# Reading a minibinder's interface with an SCP2 domain

An arginine on a loop of the target, an SCP2 domain-containing protein from Clostridia, touches both the first and second helices of a 71-residue minibinder. The site around it includes a tyrosine on a strand and many acidic side chains. Every structure and binding outcome described here is computed, and none has been measured.

Target sequence: MYDKISEWIDNVLKNNIPDSIVAFCFNLYDDGNGTWSMELVGTKQFDLEDEDWACCEVTDFGTRQNPFAWAKSAEWDVILAEISDGLEKYLKVGNNAEILKKSSGVGVGFVDGNIKILYSK

Starting binder: MDQLLKDGIVLGNKLIEDYEATGFKNMFVVPMKRLLSFMNKVAKEVGMEQEVKDAIELYESTVEEVEELMQ

The predicted pose of the binder on its target:
């Protein structure tokens, strides 16, 4: 799982990274029947006290047309914990973690749920 | 027009564009509903111009159409 996530992130981050990106967010989706999707977006704002920053996506960066998808029969909280652990590992040892860490923050979460902050400057 | 509402319209149109390219229904419906909630919150504070009203109506009707396909 981690190697595939790491490869996907590396492919995403080799593209042009707009200067307008203040923060990054890994958005999770429950696609039903034990299937899941993840996208990476850049945002124009970051705020540890107000999750509205995740609503302010830049539109010239993103992976919505090439998301990371996988299958696992588990509850959403198990899925979130596993993805979070993988992303934390990427932030420590990932090939392009420095690109993410130049931002003000990196979040992860289901779009209809709360955002977990993985990194903040 | 308030910058947050301008940005909201740009994002809403991008969400439609991405859905047209991919057919990914959940990755359209969920973020669009979040965007609609945010745009309505901002519009209560700064007022709702006709362009914003038209965009919200379009986005709401598009979400309803896609949700019917998910049933």
């Amino acid at each position: 799982m981690y190697d595939k996530i790491s490869e996907w992130i590396d492919n995403v981050l080799k593209n042009n990274i707009p200067d307008s990106i203040v923060a990054f967010c890994f958005n999770l989706y429950d696609d039903g029947n034990g299937t899941w999707s993840m996208e990476l977006v850049g945002t124009k704002q970051f705020d540890l006290e107000d999750e509205d920053w995740a609503c302010c996506e830049v539109t010239d960066f993103g992976t919505r047309q090439n998301p990371f998808a996988w299958a696992k029969s588990a509850e959403w909280d198990v899925i979130l914990a596993e993805i979070s652990d993988g992303l934390e590992k990427y932030l420590k040892v990932g090939n392009n973690a420095e690109i993410l860490k130049k931002s003000s923050g990196v979040g992860v979460g289901f779009v209809d749920g709360n955002i977990k902050i993985l990194y903040s400057k | 027009m308030d910058q947050l509402l301008k940005d909201g319209i740009v994002l809403g149109n991008k969400l439609i564009e991405d859905y047209e390219a991919t057919g990914f229904k959940n990755m359209f419906v969920v973020p669009m509903k979040r965007l609609l909630s945010f745009m309505n919150k901002v519009a209560k504070e700064v007022g709702m111009e006709q362009e914003v009203k038209d965009a919200i109506e379009l986005y709401e009707s598009t979400v309803e159409e896609v949700e019917e396909l998910m049933q």

Each trial makes substitutions in the parent sequence, meaning the best design so far.

## Along the first helix

Binder L15 rests against target R64, while A21 only grazes target Q65. What happens with L15F and A21P together? The variant scores far below the parent sequence, and the prediction cannot place it reliably on the target. Proline may disrupt the helix, but its effect cannot be separated from that of the phenylalanine.

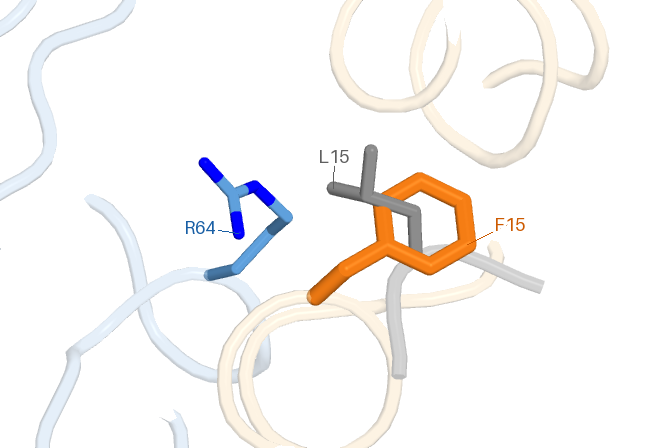
L15F, overlaid on the earlier pose beside target R64, with the old side chain gray, the new one orange and the target blue. Only one of the repeated predictions is pictured each time, with dashes for its possible hydrogen bonds; some don't hold up in repeat predictions, and the text doesn't count them.

Does Q3E matter, given that binder Q3 has no lasting contact with the target? The design scores about level, and the substitution is dropped. The glutamate finds no steady partner either.

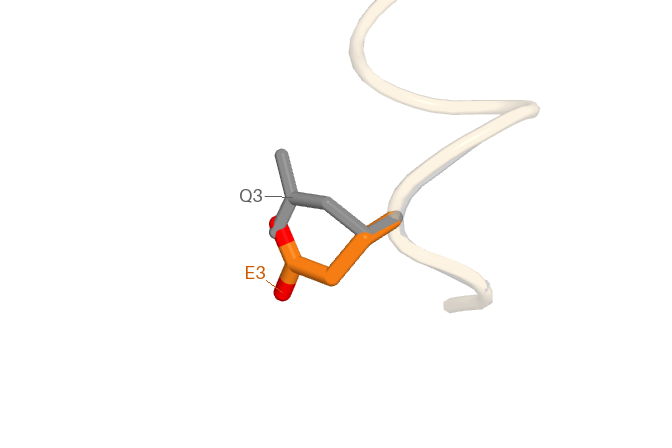
Q3E, with no target residue near enough to draw.

## Around the target's tyrosine

Binder V30, on the second helix, lies against target Y29, V111 and D112. How does V30K fare? It is predicted to strengthen binding and joins the parent sequence. Lysine keeps those contacts and adds a salt bridge to D112, while binder P31 settles against target R64. The lysine's hydrocarbon stem probably stands in for valine as its charged tip reaches the acid.

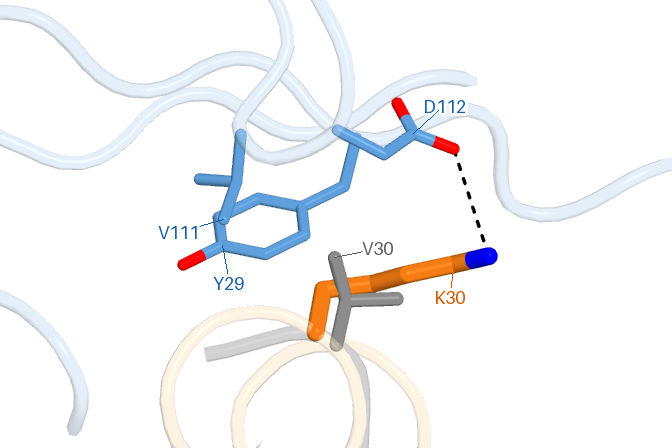
V30K with target Y29, V111 and D112.

What about P31S, replacing the proline that now touches target Y29 and R64? It comes out ahead in the prediction and is carried forward with K30. Serine only brushes target Y29, R64 and V111, but binder D18 gains a salt bridge to R64 and packing against target Q65. Removing proline may let the helix sit more favorably.

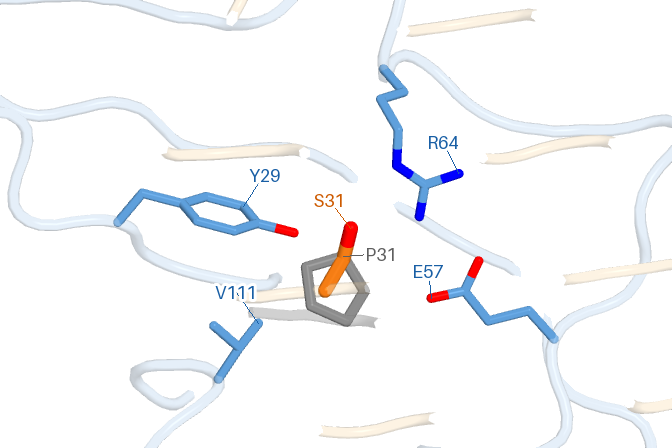
P31S with target Y29, E57, R64 and V111.

In the binder's connecting loop, F24 leans on target P67. What does F24R do? It scores below the parent sequence. Arginine still reaches P67, but binder N26 loses its hydrogen bond to target D31. An aromatic face may suit the proline ring better and steady the turn.

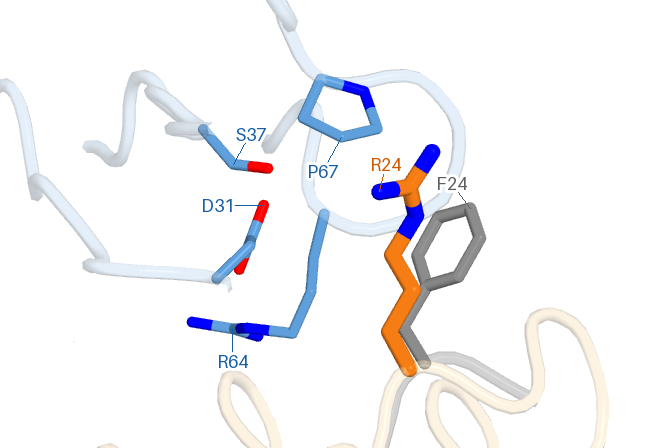
F24R with target D31, S37, R64 and P67.

## Across the middle of the site

Binder M27 nestles among target Y29, R64 and P67; farther along the second helix, F38 covers target D52, C55 and C56. What follows from M27A with F38V? The pair is predicted to weaken binding greatly. Alanine retains only Y29, and valine loses C56. Binder K41 gains a salt bridge to target D50, but binder L11 and N26 lose contacts with target T59 and D31, respectively. Reduced packing is a likely cause, though neither substitution is isolated.

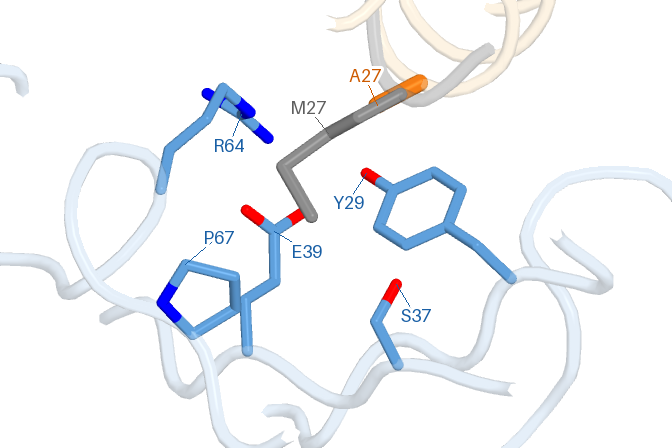
M27A with target Y29, S37, E39, R64 and P67.

Binder R34, also on the second helix, forms a salt bridge with target E57, hydrogen-bonds to the backbone of target A54, and lies along A54, C55 and V111. Where does R34N land? It falls far behind in the prediction. Asparagine just skims C55 and V111, and apparently lacks the reach and charge to replace arginine.

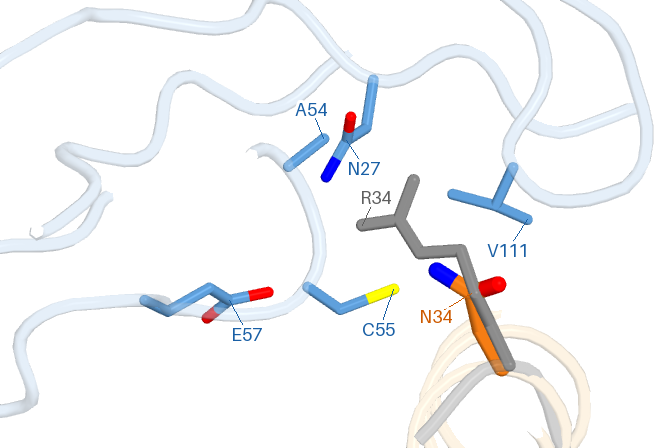
R34N with target N27, A54, C55, E57 and V111.

On the first helix, binder D18 pairs with target R64 and hydrogen-bonds to target Q65. What if D18R is combined with F38L, at the contact with target D52, C55 and C56? This design scores far below the parent sequence. R18 pairs with target E39 instead, binder L15 and M27 lose their hold on R64, and L38 misses C56. A positive charge may displace R64, although the smaller residue at 38 could also contribute.

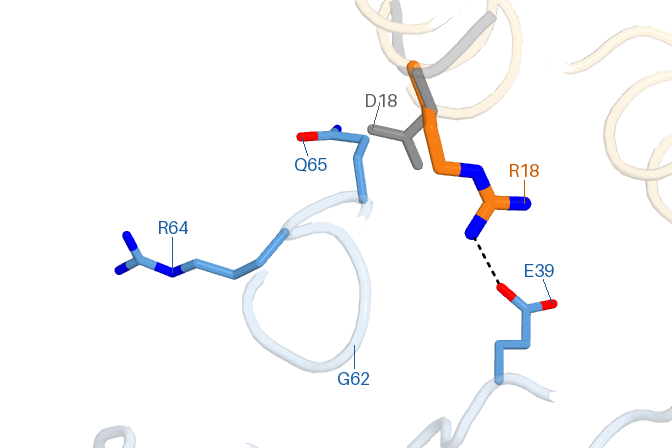
D18R with target E39, G62, R64 and Q65.

## Charged partners on the target's surface

Binder D7, early in the first helix, makes a salt bridge with target K44. How does D7R compare? It is predicted to weaken binding. Arginine touches K44, but like charges now sit together where opposite ones did, which probably outweighs a new hydrogen bond from binder R34 to target N27.

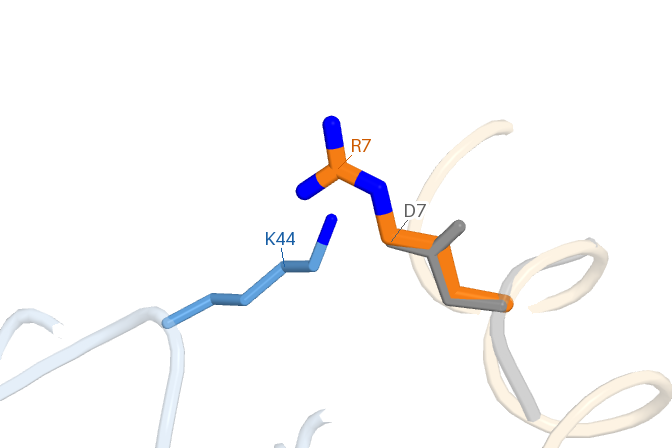
D7R with target K44.

What does R34V do in place of the arginine spanning target A54, C55, E57 and V111? It scores below the parent sequence, though less severely than R34N. Valine contacts target V111 and D112, the arginine's polar bonds vanish, and binder K30 loses its salt bridge to D112 and contact with V111. Valine's own packing may offset part of the loss.

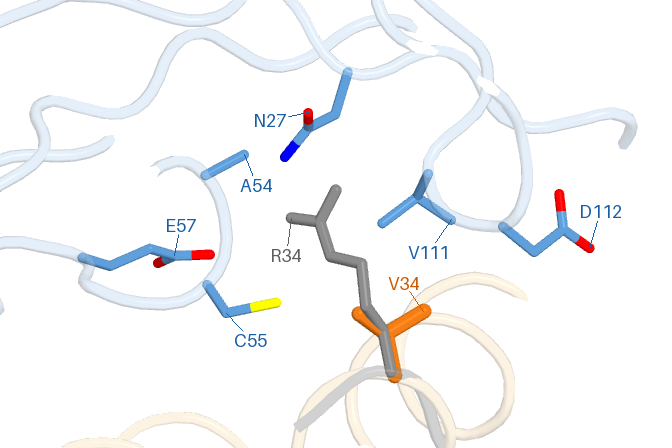
R34V with target N27, A54, C55, E57, V111 and D112.

## Packing at the center and the rim

How does the space among target Y29, R64 and P67, occupied by binder M27, respond to M27Y? The variant comes out behind in the prediction. Tyrosine keeps these neighbors and adds a hydrogen bond to target S37, and binder S31 bonds to Y29, while binder D18 loses packing against target Q65. The contacts do not clearly explain the decline; the rigid ring may fit less comfortably.

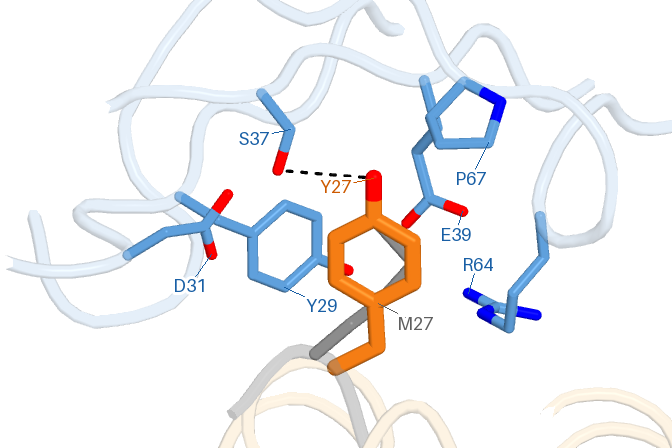
M27Y with target Y29, D31, S37, E39, R64 and P67.

Near the start of the first helix, binder L4 hardly reaches target Q45 and C56. What changes with L4F? Predicted binding stays about the same, so leucine remains. The ring does settle against both residues, and binder D7 against target K44, showing that added contact need not bring a gain.

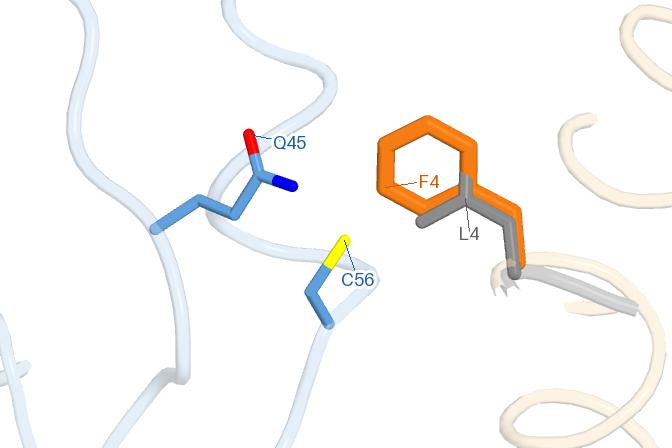
L4F with target Q45 and C56.

And M27L, again where the binder meets target Y29, R64 and P67? It scores roughly even with the parent sequence, which keeps methionine. Leucine preserves that packing, although binder D18 loses its salt bridge to R64. Together with the alanine and tyrosine variants, this suggests a preference for a medium-sized hydrophobic side chain.

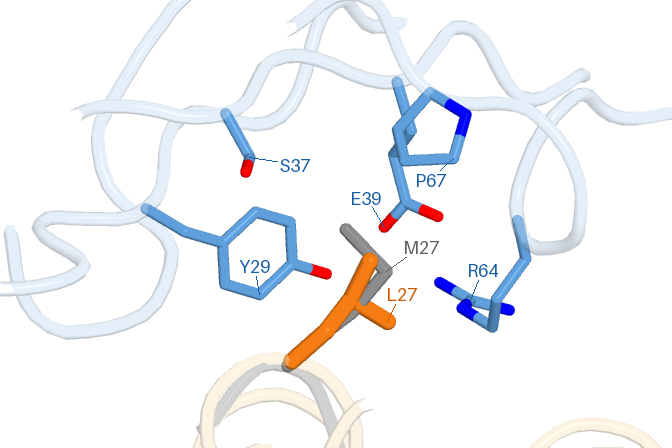
M27L with target Y29, S37, E39, R64 and P67.

Binder V10 on the first helix rests on target T59, and L35 on the second lightly touches target C55. What comes of V10A with L35Y? Together they are predicted to weaken binding. Alanine scarcely reaches T59, tyrosine finds no steady partner, and binder R34 trades its contacts with target A54 for a hydrogen bond to target N27. Either substitution could be responsible.

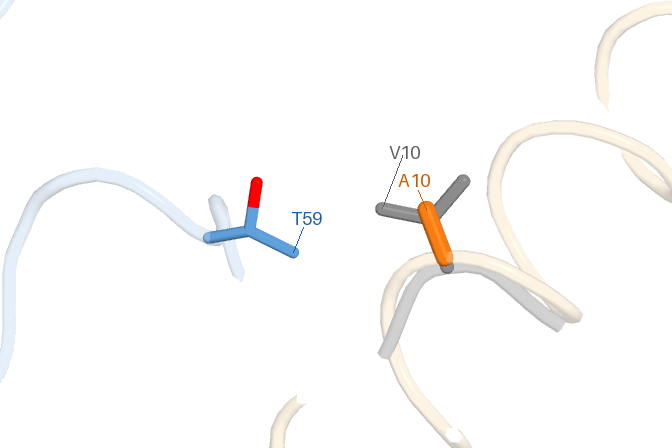
V10A with target T59.

## Polar contacts on both helices

Binder D18 engages target R64 and Q65, while K41 on the second helix pairs with target D52. How do D18E and K41P fare together? They score below the parent sequence. Glutamate keeps the R64 salt bridge but gives up Q65, and proline loses D52. Those losses, or a helix distorted by proline, could account for the result.

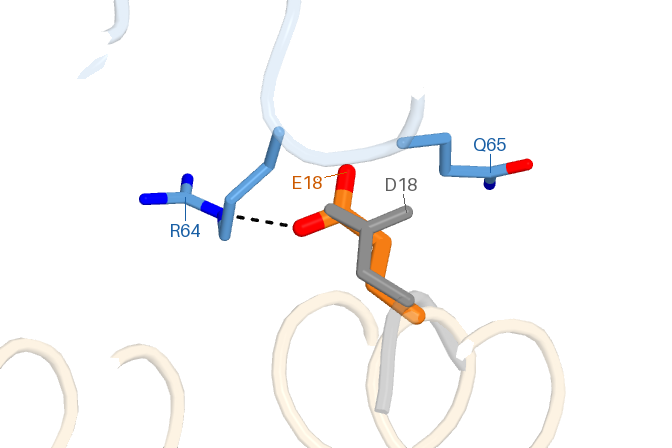
D18E with target R64 and Q65.

What is the effect of R34S, at the arginine that bonds to target E57 and the A54 backbone? The prediction puts it far behind. Serine makes only glancing contact with target C55 and V111, and binder K30 loses its salt bridge to target D112. Like asparagine and valine, serine seems unable to supply the length and charge that suit this position.

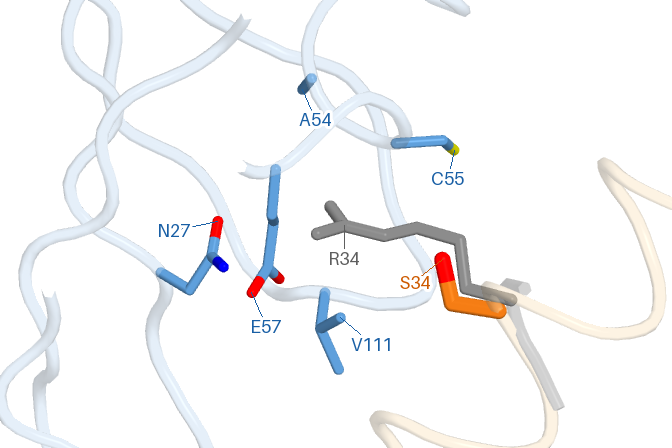
R34S with target N27, A54, C55, E57 and V111.

Binder L4 grazes target Q45 and C56, and L15 leans on target R64. What happens with L4H and L15Y? The pair scores above the parent sequence, and both are kept. Histidine hydrogen-bonds to Q45, while tyrosine lies against R64 and target E57 and hydrogen-bonds to the latter. Binder S31 gains a hydrogen bond to R64, although binder D18 loses its salt bridge there. Rings bearing polar groups plausibly suit this polar surface, but neither substitution can be credited alone.

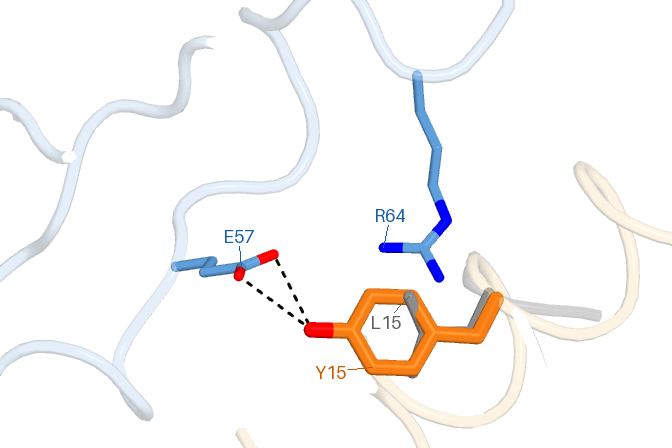
L15Y with target E57 and R64.

## The interface as a whole

The best design carries L4H, L15Y, V30K and P31S. It scores far above the starting binder, and its interface is predicted with confidence.

Final binder: MDQHLKDGIVLGNKYIEDYEATGFKNMFVKSMKRLLSFMNKVAKEVGMEQEVKDAIELYESTVEEVEELMQ

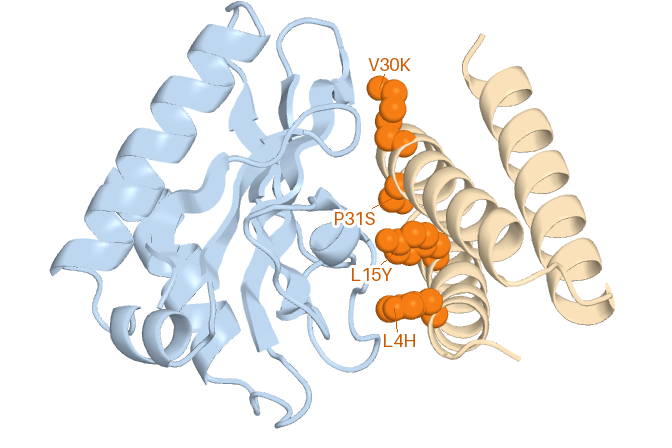
The final complex, with the target pale blue, the binder pale orange and side chains that differ from the start as orange spheres.

On the binder's second helix, the predictions favor arginine at 34 to reach target E57 and the A54 backbone, lysine at 30 beside target D112, serine over proline at 31, and methionine or leucine at 27. Elsewhere they prefer phenylalanine at 24 against target P67 and aspartate at 7 facing target K44. Support for binder H4, Y15, D18, F38 and K41 is less direct, because it comes from paired substitutions.

The predictions disfavor shortening binder R34, putting tyrosine at 27, and placing arginine at 7 or 24. More tentatively, they argue against a positive charge at 18, smaller side chains at 27 and 38, and proline within either contacting helix.